# Editing a minibinder against a DUF2505 domain-containing protein

The target is a DUF2505 domain-containing protein from Myxococcota, or possibly one domain of it.

Target sequence: MGNVSFRFDQSADTVYEWVRDPDVIKRRGTALGEREIVVRQEGNAVLVERTVDAEVPSFAKKLFKPTNRVHETKDWDPATRSAKLLVDIKGTPVSIEGTIRIVPDGDGCLYNVDYTVKCSIPLIGKKLAEYVDGLTAKGMRDEYEWSKRELDARD

Starting binder sequence: GFNFRALFFRALADVVEENPRTTADQVADAFEAYAETLEEADEPDFEVARFLRQLRDEFRREGGLVTPGQKRFLEEAAEALEEAQREAERRQ

The predicted pose of the binder on its target:
């Protein structure tokens, strides 16, 4: 079970619209090295597919996979500014499930994510989930830091 | 970035080092489970799945507890994939 909490100086409404904006999602992803970003909106849900990786080195041939296709769904409820989160890292036994909540905090807001990393490989699934949890938390922090800089610069 | 293959071998190496009672069959089962995942994926990687099953068979052939040579192999594989990832990141 993992948890991150990030504070924005902008209102919950502003952050809610920001994190759902397809242009923002594409710009954020590009800034963080993601490729082939596709954003779809279905009702209040935002679905993102993207390629995440580094280039293939010559001596890591068959064992080094340079790309992971990531499928992400954030099924937002506008009344509560909350979402159900599902991340599927294609070609791996890893999935991430969770809840996002954007709540007012003074004149700003808190962007909260509670999540669980699941990995079903015997012997090492728990260790893998621990490593992926750390990487997930870092990735969310990188996204937050980019968004905070962009939003603060608009003010 | 995220490189599951590097993490997979790093987790194997770490668990085996942390748990001296780990058997070669337990490691082989992990190889098989990942091979199955690769074959069942939307974009299957049959070549890597076949390679993982060759490793499965080699670990099972010895039986018993994971040997020092097998531990060394797992550590060296993890290190090679981690180095490959670092080199790929330098070229971005």
């Amino acid at each position: 079970m993992g948890n991150v909490s990030f504070r924005f100086d902008q209102s919950a409404d502003t952050v809610y619209e920001w994190v759902r904006d397809p242009d923002v999602i594409k710009r954020r992803g590009t800034a963080l090295g993601e490729r082939e970003i596709v954003v779809r909106q279905e009702g209040n849900a935002v679905l993102v597919e993207r390629t995440v990786d580094a280039e293939v080195p010559s001596f890591a041939k068959k064992l080094f996979k340079p790309t992971n296709r990531v499928h992400e769904t954030k099924d937002w409820d506008p009344a509560t500014r909350s979402a159900k989160l599902l991340v599927d890292i294609k070609g791996t036994p890893v999935s991430i499930e969770g809840t996002i909540r954007i709540v007012p905090d003074g004149d700003g807001c808190l962007y909260n994510v509670d999540y669980t990393v699941k990995c079903s490989i015997p012997l090492i699934g728990k260790k893998l989930a621990e490593y992926v949890d750390g990487l997930t938390a870092k990735g969310m922090r990188d996204e937050y830091e980019w968004s905070k800089r962009e939003l603060d610069a608009r003010d | 970035g995220f490189n599951f293959r590097a993490l997979f071998f790093r987790a194997l190496a770490d668990v085996v080092e942390e748990n001296p009672r780990t058997t070669a069959d337990q490691v082989a089962d992990a190889f098989e489970a990942y091979a199955e995942t690769l074959e069942e994926a939307d974009e299957p990687d049959f070549e890597v799945a076949r390679f993982l099953r060759q490793l499965r068979d080699e670990f099972r052939r010895e039986g018993g507890l994971v040997t020092p040579g097998q531990k060394r192999f797992l550590e060296e594989a993890a290190e090679a994939l981690e180095e490959a990832q670092r080199e790929a990141e330098r070229r971005q």

All structures and outcomes described here are computed predictions, and none has been measured in an experiment.

## Trial 1: R5F and E47L

What happens when hydrophobic residues replace charged ones in binder helices 1 and 3?

Result: The calculation favors the pair, and this design becomes the parent sequence. Arg5 lay against the target's Leu63 and Lys65, whereas Phe5 meets its Phe64. Leu47 reaches target Leu63, where Glu47 had no lasting contact. Covering these two greasy residues probably outweighs a lost salt bridge between binder Asp42 and target Lys90.

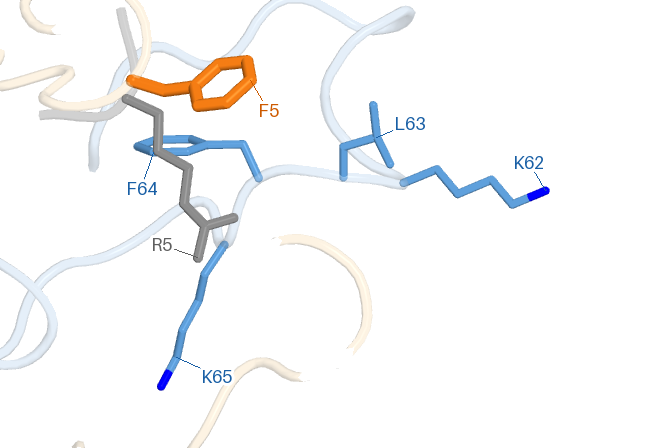
R5F beside target Leu63, Phe64 and Lys65, with the old side chain gray, the new one orange and target residues blue. These views use one predicted model apiece and draw its polar contacts as dashes; the text counts only contacts that most of the models share.

## Trial 2: Q26Y and A84M

How do larger side chains fare in helices 2 and 4?

Result: By the model, binding is far less likely. Tyr26 adds target Pro122 to the glutamine's contact with Leu123, and Met84 rests on target Pro57 as alanine did. These contacts do not explain the drop.

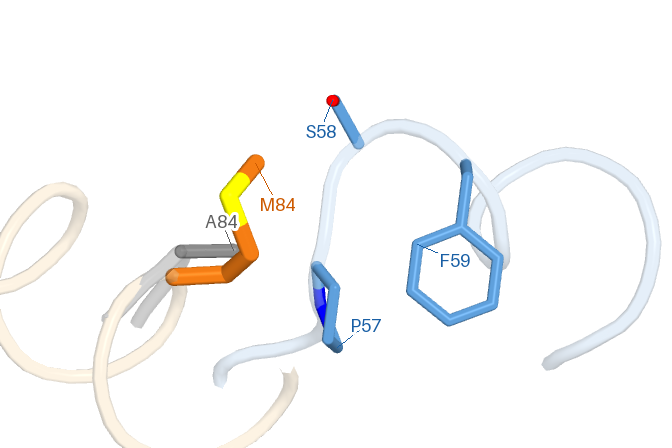
A84M beside target Pro57, Ser58 and Phe59.

## Trial 3: E18I and V48L

What follows from removing a charge in helix 1 and lengthening a side chain in helix 3?

Result: The calculation is about indifferent, so the parent sequence stays. Ile18 gives up the salt bridge to target Lys127, while Leu48 keeps the target's Phe64 but loses its Leu63. The salt bridge may be dispensable, unless the edits offset each other.

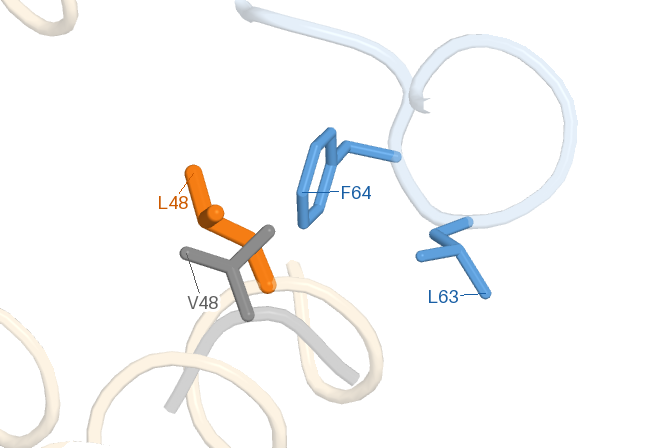
V48L beside target Leu63 and Phe64.

## Trial 4: A30V and T37Y

How does helix 2 take to a valine and an aromatic ring?

Result: The model finds this design more likely to bind, and both edits join the parent sequence. Ala30 only grazed the target, but Val30 settles against its hydrophobic Leu123 and Ile124. Tyr37 keeps threonine's contacts with target Thr92 and Pro93, adds Gly91, and hydrogen-bonds to the Thr92 backbone. Fuller coverage of either target loop could account for the gain.

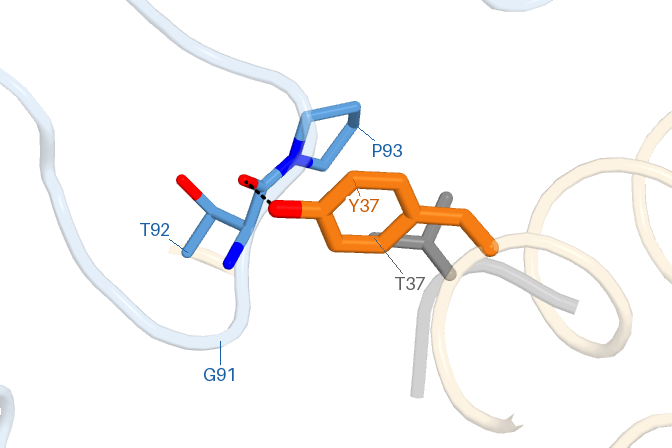
T37Y beside target Gly91, Thr92 and Pro93.

## Trial 5: D14N and A88K

What if helix 1 loses a negative charge and helix 4 gains a positive one?

Result: The pair is disfavored by the calculation. Asn14 preserves the hydrogen bond to target Tyr131, and Lys88 stays against target Glu55 while adding a salt bridge to Asp53. The contacts give no clear cause, but they show that a new salt bridge does not guarantee improvement.

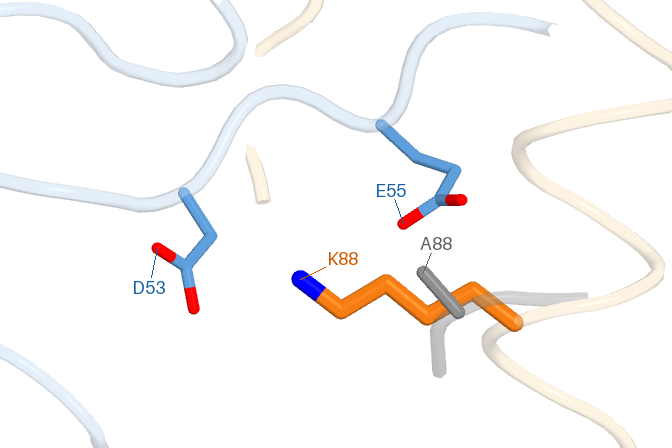
A88K beside target Asp53 and Glu55.

## Trial 6: V30I and L47P

What do isoleucine in helix 2 and proline in helix 3 bring?

Result: The calculation strongly disfavors them. Ile30 extends valine's reach to target Ile121 and Pro122, but Pro47 nearly loses leucine's hold on target Leu63. Proline also lacks the backbone hydrogen used in helical bonding, making it the likelier culprit, though neither edit is tested alone.

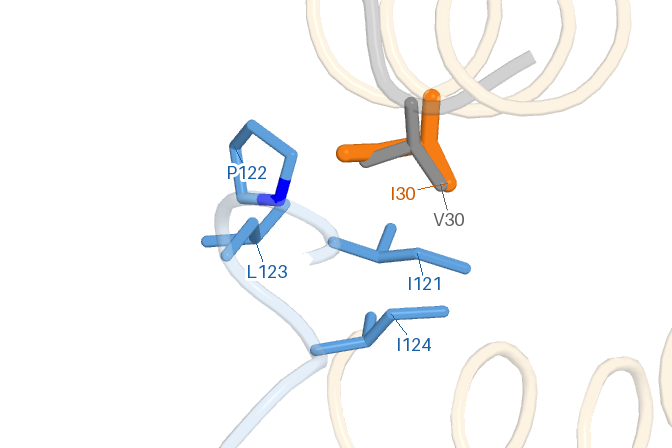
V30I beside target Ile121, Pro122, Leu123 and Ile124.

## Trial 7: E18T and F51R

How does the design respond to threonine in helix 1 and arginine in helix 3?

Result: It is less likely to bind, by the model. Thr18 drops the salt bridge to target Lys127. Arg51 keeps the target's Leu63 but loses its Phe64, and binder Leu47 comes away from Leu63. Since trial 3 tolerated losing that bridge, a charge on the hydrophobic patch seems the greater problem.

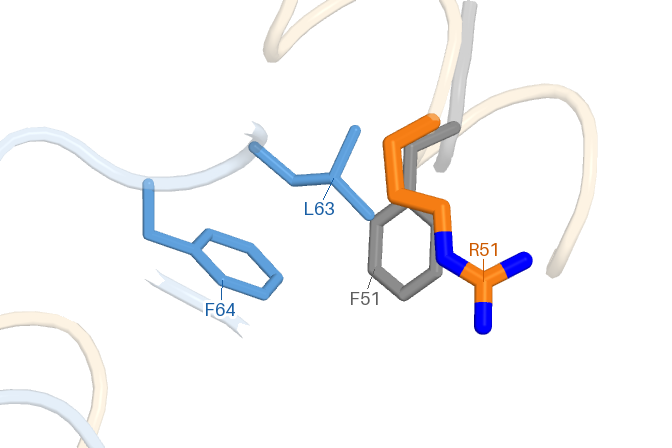
F51R beside target Leu63 and Phe64.

## Trial 8: L7F and D14L

What comes of making helix 1 more hydrophobic?

Result: The calculation disfavors the change. Phe7 touches target Tyr131 as well as the Leu135 that leucine reached. Leu14, however, cannot form aspartate's hydrogen bond to Tyr131 and only skims the surface. The added ring contact may not repay that loss.

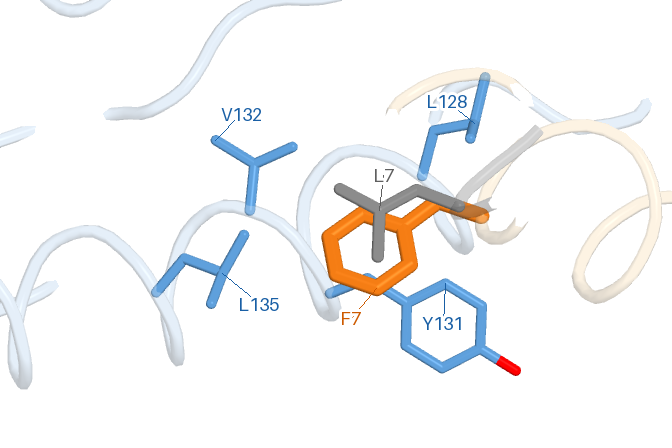
L7F beside target Leu128, Tyr131, Val132 and Leu135.

## Trial 9: P20D and V48A

What if a loop proline becomes aspartate and a helix 3 valine becomes alanine?

Result: This version is favored by the calculation and becomes the parent sequence. Position 20 has no stable target contact before or after. Ala48 still touches target Phe64 and trades valine's packing against target Leu63 for a hydrogen bond between the backbones. A smaller side chain may let the chains approach, although Asp20 could contribute indirectly.

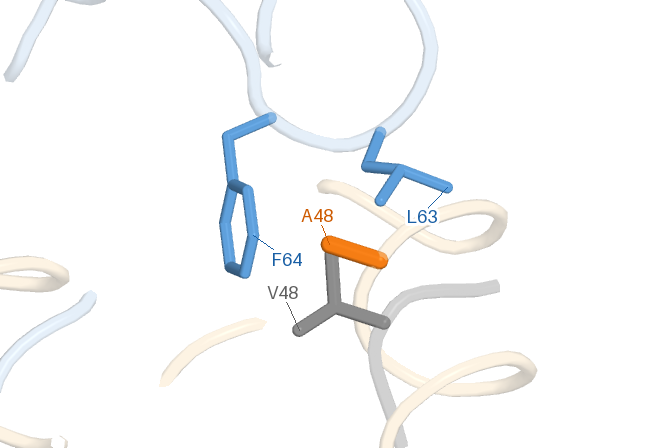
V48A beside target Leu63 and Phe64.

## Trial 10: E18I and Y37W

How does isoleucine in helix 1 combine with a larger ring in helix 2?

Result: Binding becomes much less likely in the model. Ile18 again forfeits the salt bridge to target Lys127. Trp37 covers target Gly91, Thr92 and Pro93 but lacks the hydrogen bond that Tyr37 now makes to the target's Ser120 backbone. Because E18I was tolerated in trial 3, suspicion falls on tryptophan's bulk and missing hydroxyl.

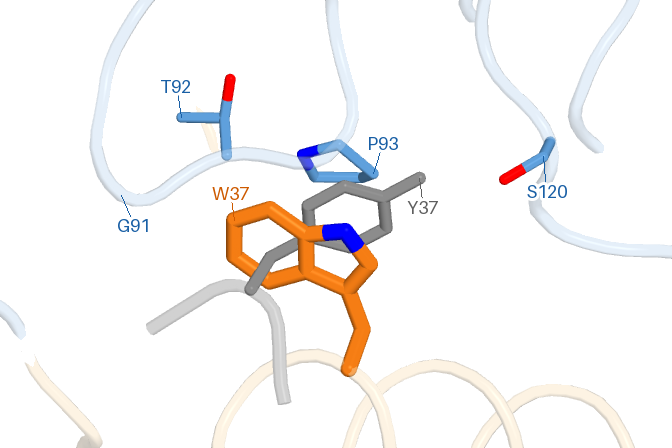
Y37W beside target Gly91, Thr92, Pro93 and Ser120.

## Trial 11: D14E and D29A

What is the effect of lengthening an acid in helix 1 and removing one from helix 2?

Result: By the model, binding is about as likely as before, and the parent sequence stands. Glu14 retains the hydrogen bond to target Tyr131 and gains a salt bridge to target Lys127. Position 29 remains at the fringe of target Pro122. Gains and losses elsewhere may even things out.

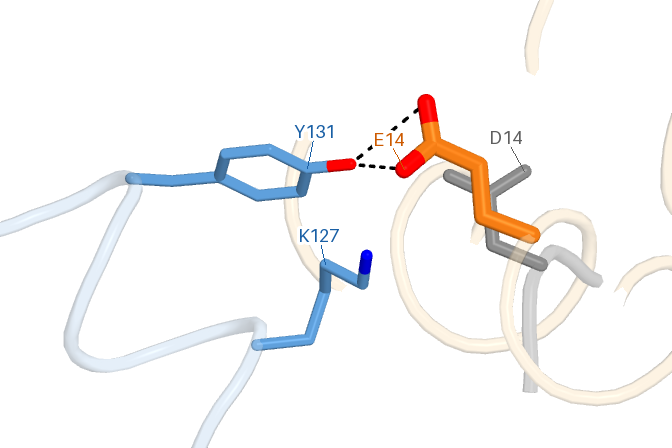
D14E beside target Lys127 and Tyr131.

## Trial 12: A41M and P44Q

Do longer side chains suit the loop between helices 2 and 3?

Result: These two are disfavored by the calculation. Met41 touches target Gly91 instead of Lys90, and Gln44 leans on target Lys65, which proline only brushed. Binder Tyr37 loses its hydrogen bond to target Ser120. That loss, or a loop loosened without proline, may be responsible.

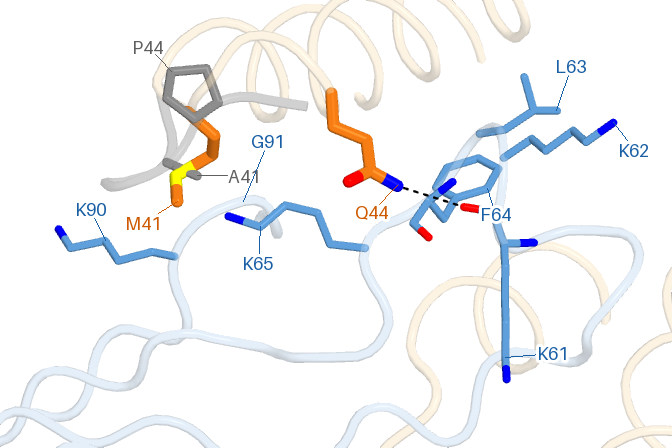
A41M and P44Q beside target Lys61 through Lys65, Lys90 and Gly91.

## Trial 13: D42E and A80I

What about a longer acid in that loop, together with isoleucine in helix 4?

Result: The model rates this design less likely to bind. Glu42 keeps the hydrogen bond to target His71 and remains near the like-charged Glu49, but loses contact with Arg69. Ile80 engages target Phe59 more fully than alanine did, while binder Ala84 lets it go, so the new packing may be merely an exchange.

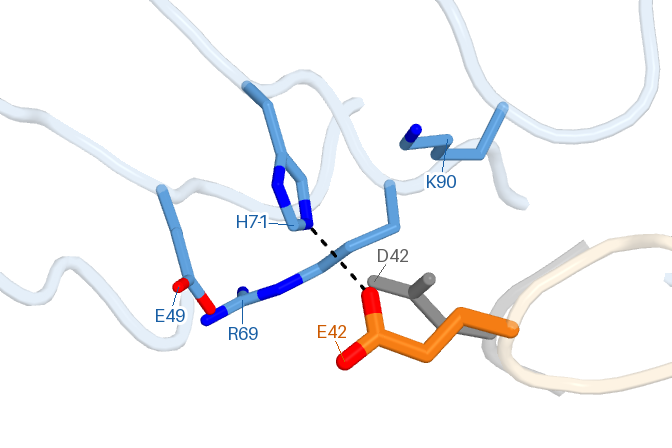
D42E beside target Glu49, Arg69, His71 and Lys90.

## Trial 14: L7Q and Y34E

How do more polar residues fare in helices 1 and 2?

Result: The calculation disfavors the pair. Gln7 rests on target Leu135, which leucine scarcely reaches in the parent sequence. Glu34 loses tyrosine's contact with target Phe64 and finds no firm replacement. Removing a ring from the hydrophobic patch is a plausible cost.

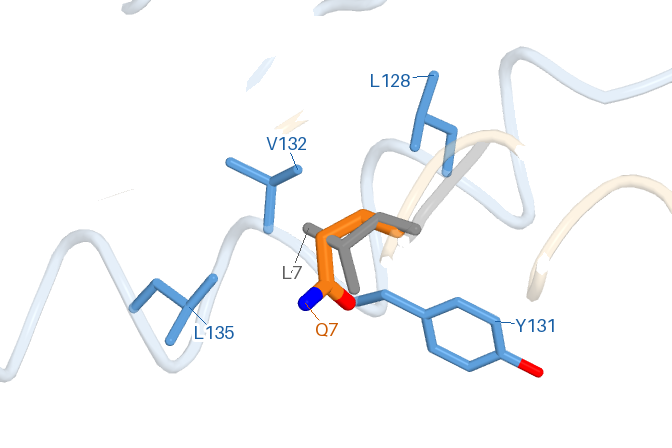
L7Q beside target Leu128, Tyr131, Val132 and Leu135.

## Trial 15: Y34K and D45S

What happens with lysine in helix 2 and serine in the following loop?

Result: Binding is less likely, according to the model. Lys34 hydrogen-bonds to the target's Gly91 backbone but leaves its Phe64. Ser45 loses aspartate's hydrogen bond to the backbone of target Lys65. Together with trial 14, this suggests that position 34 prefers a ring to either charge, though both trials include a second edit.

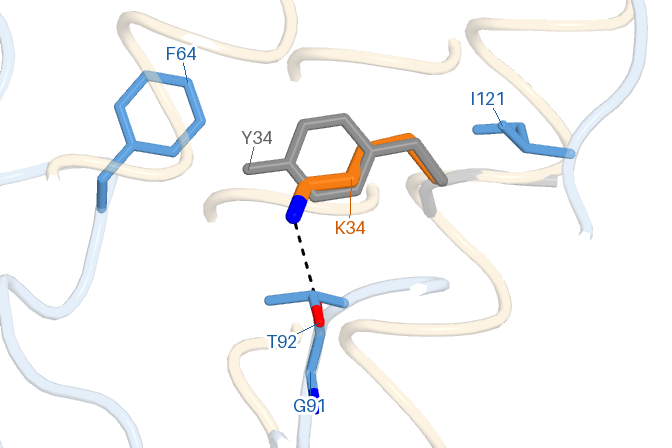
Y34K beside target Phe64, Gly91, Thr92 and Ile121.

## Trial 16: R10F and F51H

What do phenylalanine in helix 1 and histidine in helix 3 change?

Result: The design is heavily disfavored by the calculation. Phe10 hardly reaches target Tyr131, against which the long arginine lay. His51 still meets target Leu63, but with a more polar ring. As in trial 7, polarity may suit this patch poorly, although either edit could drive the decline.

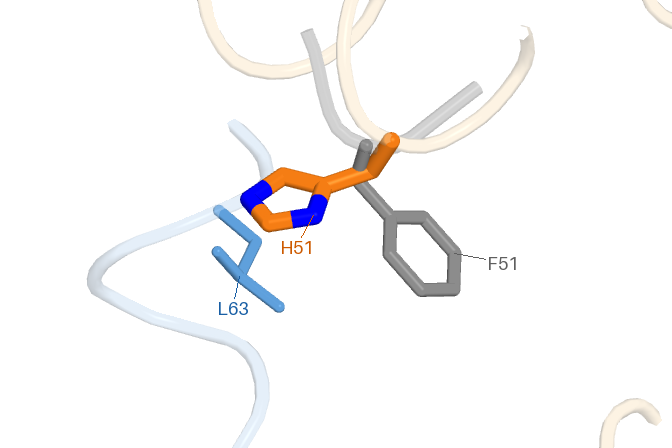
F51H beside target Leu63.

## Trial 17: F2M and L81R

How do methionine near the N-terminus and arginine in helix 4 affect the design?

Result: The calculation shows no real preference, and the parent sequence is kept. Met2 holds the target's Ile89 and Val132 but loses its Leu135. Arg81 exchanges target Phe59 for Pro57 and a salt bridge with Glu55. The new pairing may balance the lost hydrophobic contact.

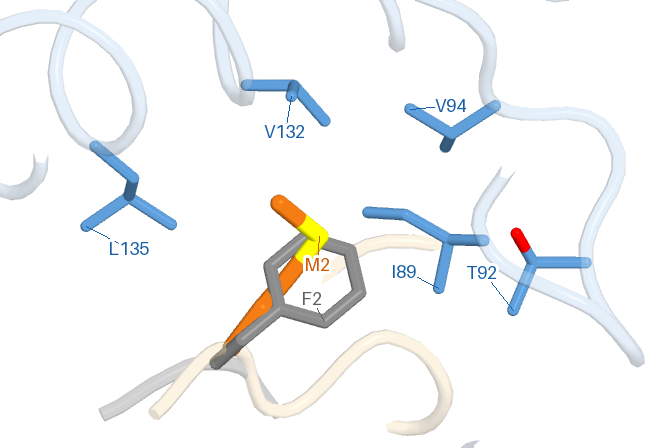
F2M beside target Ile89, Val132 and Leu135.

## The final design and what the target wants

The best design carries R5F, P20D, A30V, T37Y, E47L and V48A. By the model, it is far more likely to bind than the starting binder, and its interface is predicted with confidence.

Final binder sequence: GFNFFALFFRALADVVEENDRTTADQVADVFEAYAEYLEEADEPDFLAARFLRQLRDEFRREGGLVTPGQKRFLEEAAEALEEAQREAERRQ

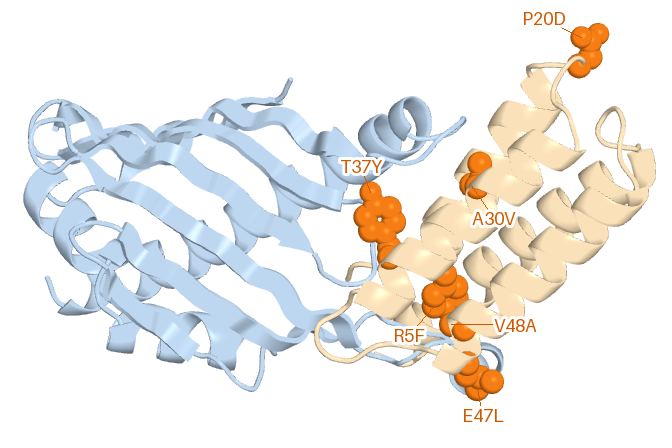
The final complex, with the target pale blue, the binder pale orange and the side chains that differ from the start as orange spheres.

The predictions favor hydrophobic cover for the target's Leu63 and Phe64, supplied by binder Phe5, Tyr34, Leu47 and Phe51, with a small Ala48 where the backbones meet. They also favor binder Val30 against the target loop from Ile121 to Ile124, and binder Tyr37, whose ring and hydroxyl suit the target's Thr92, Pro93 and nearby backbone.

Binder Phe4, Phe8, Ala11, Leu12 and Val15 form a further nonpolar face, though no trial tests them. Beside target Tyr131, the calculations lean toward binder Arg10 and a hydrogen-bonding acid at position 14.

Designs are disfavored when they carry proline at 47, tryptophan at 37, a charge at 34, or arginine or histidine at 51. Because every edit comes paired with another, these preferences remain inferences. Overall, the predictions favor covering the hydrophobic patches while preserving hydrogen bonds to the target's backbone, and offer no dependable reward for extra bulk or salt bridges.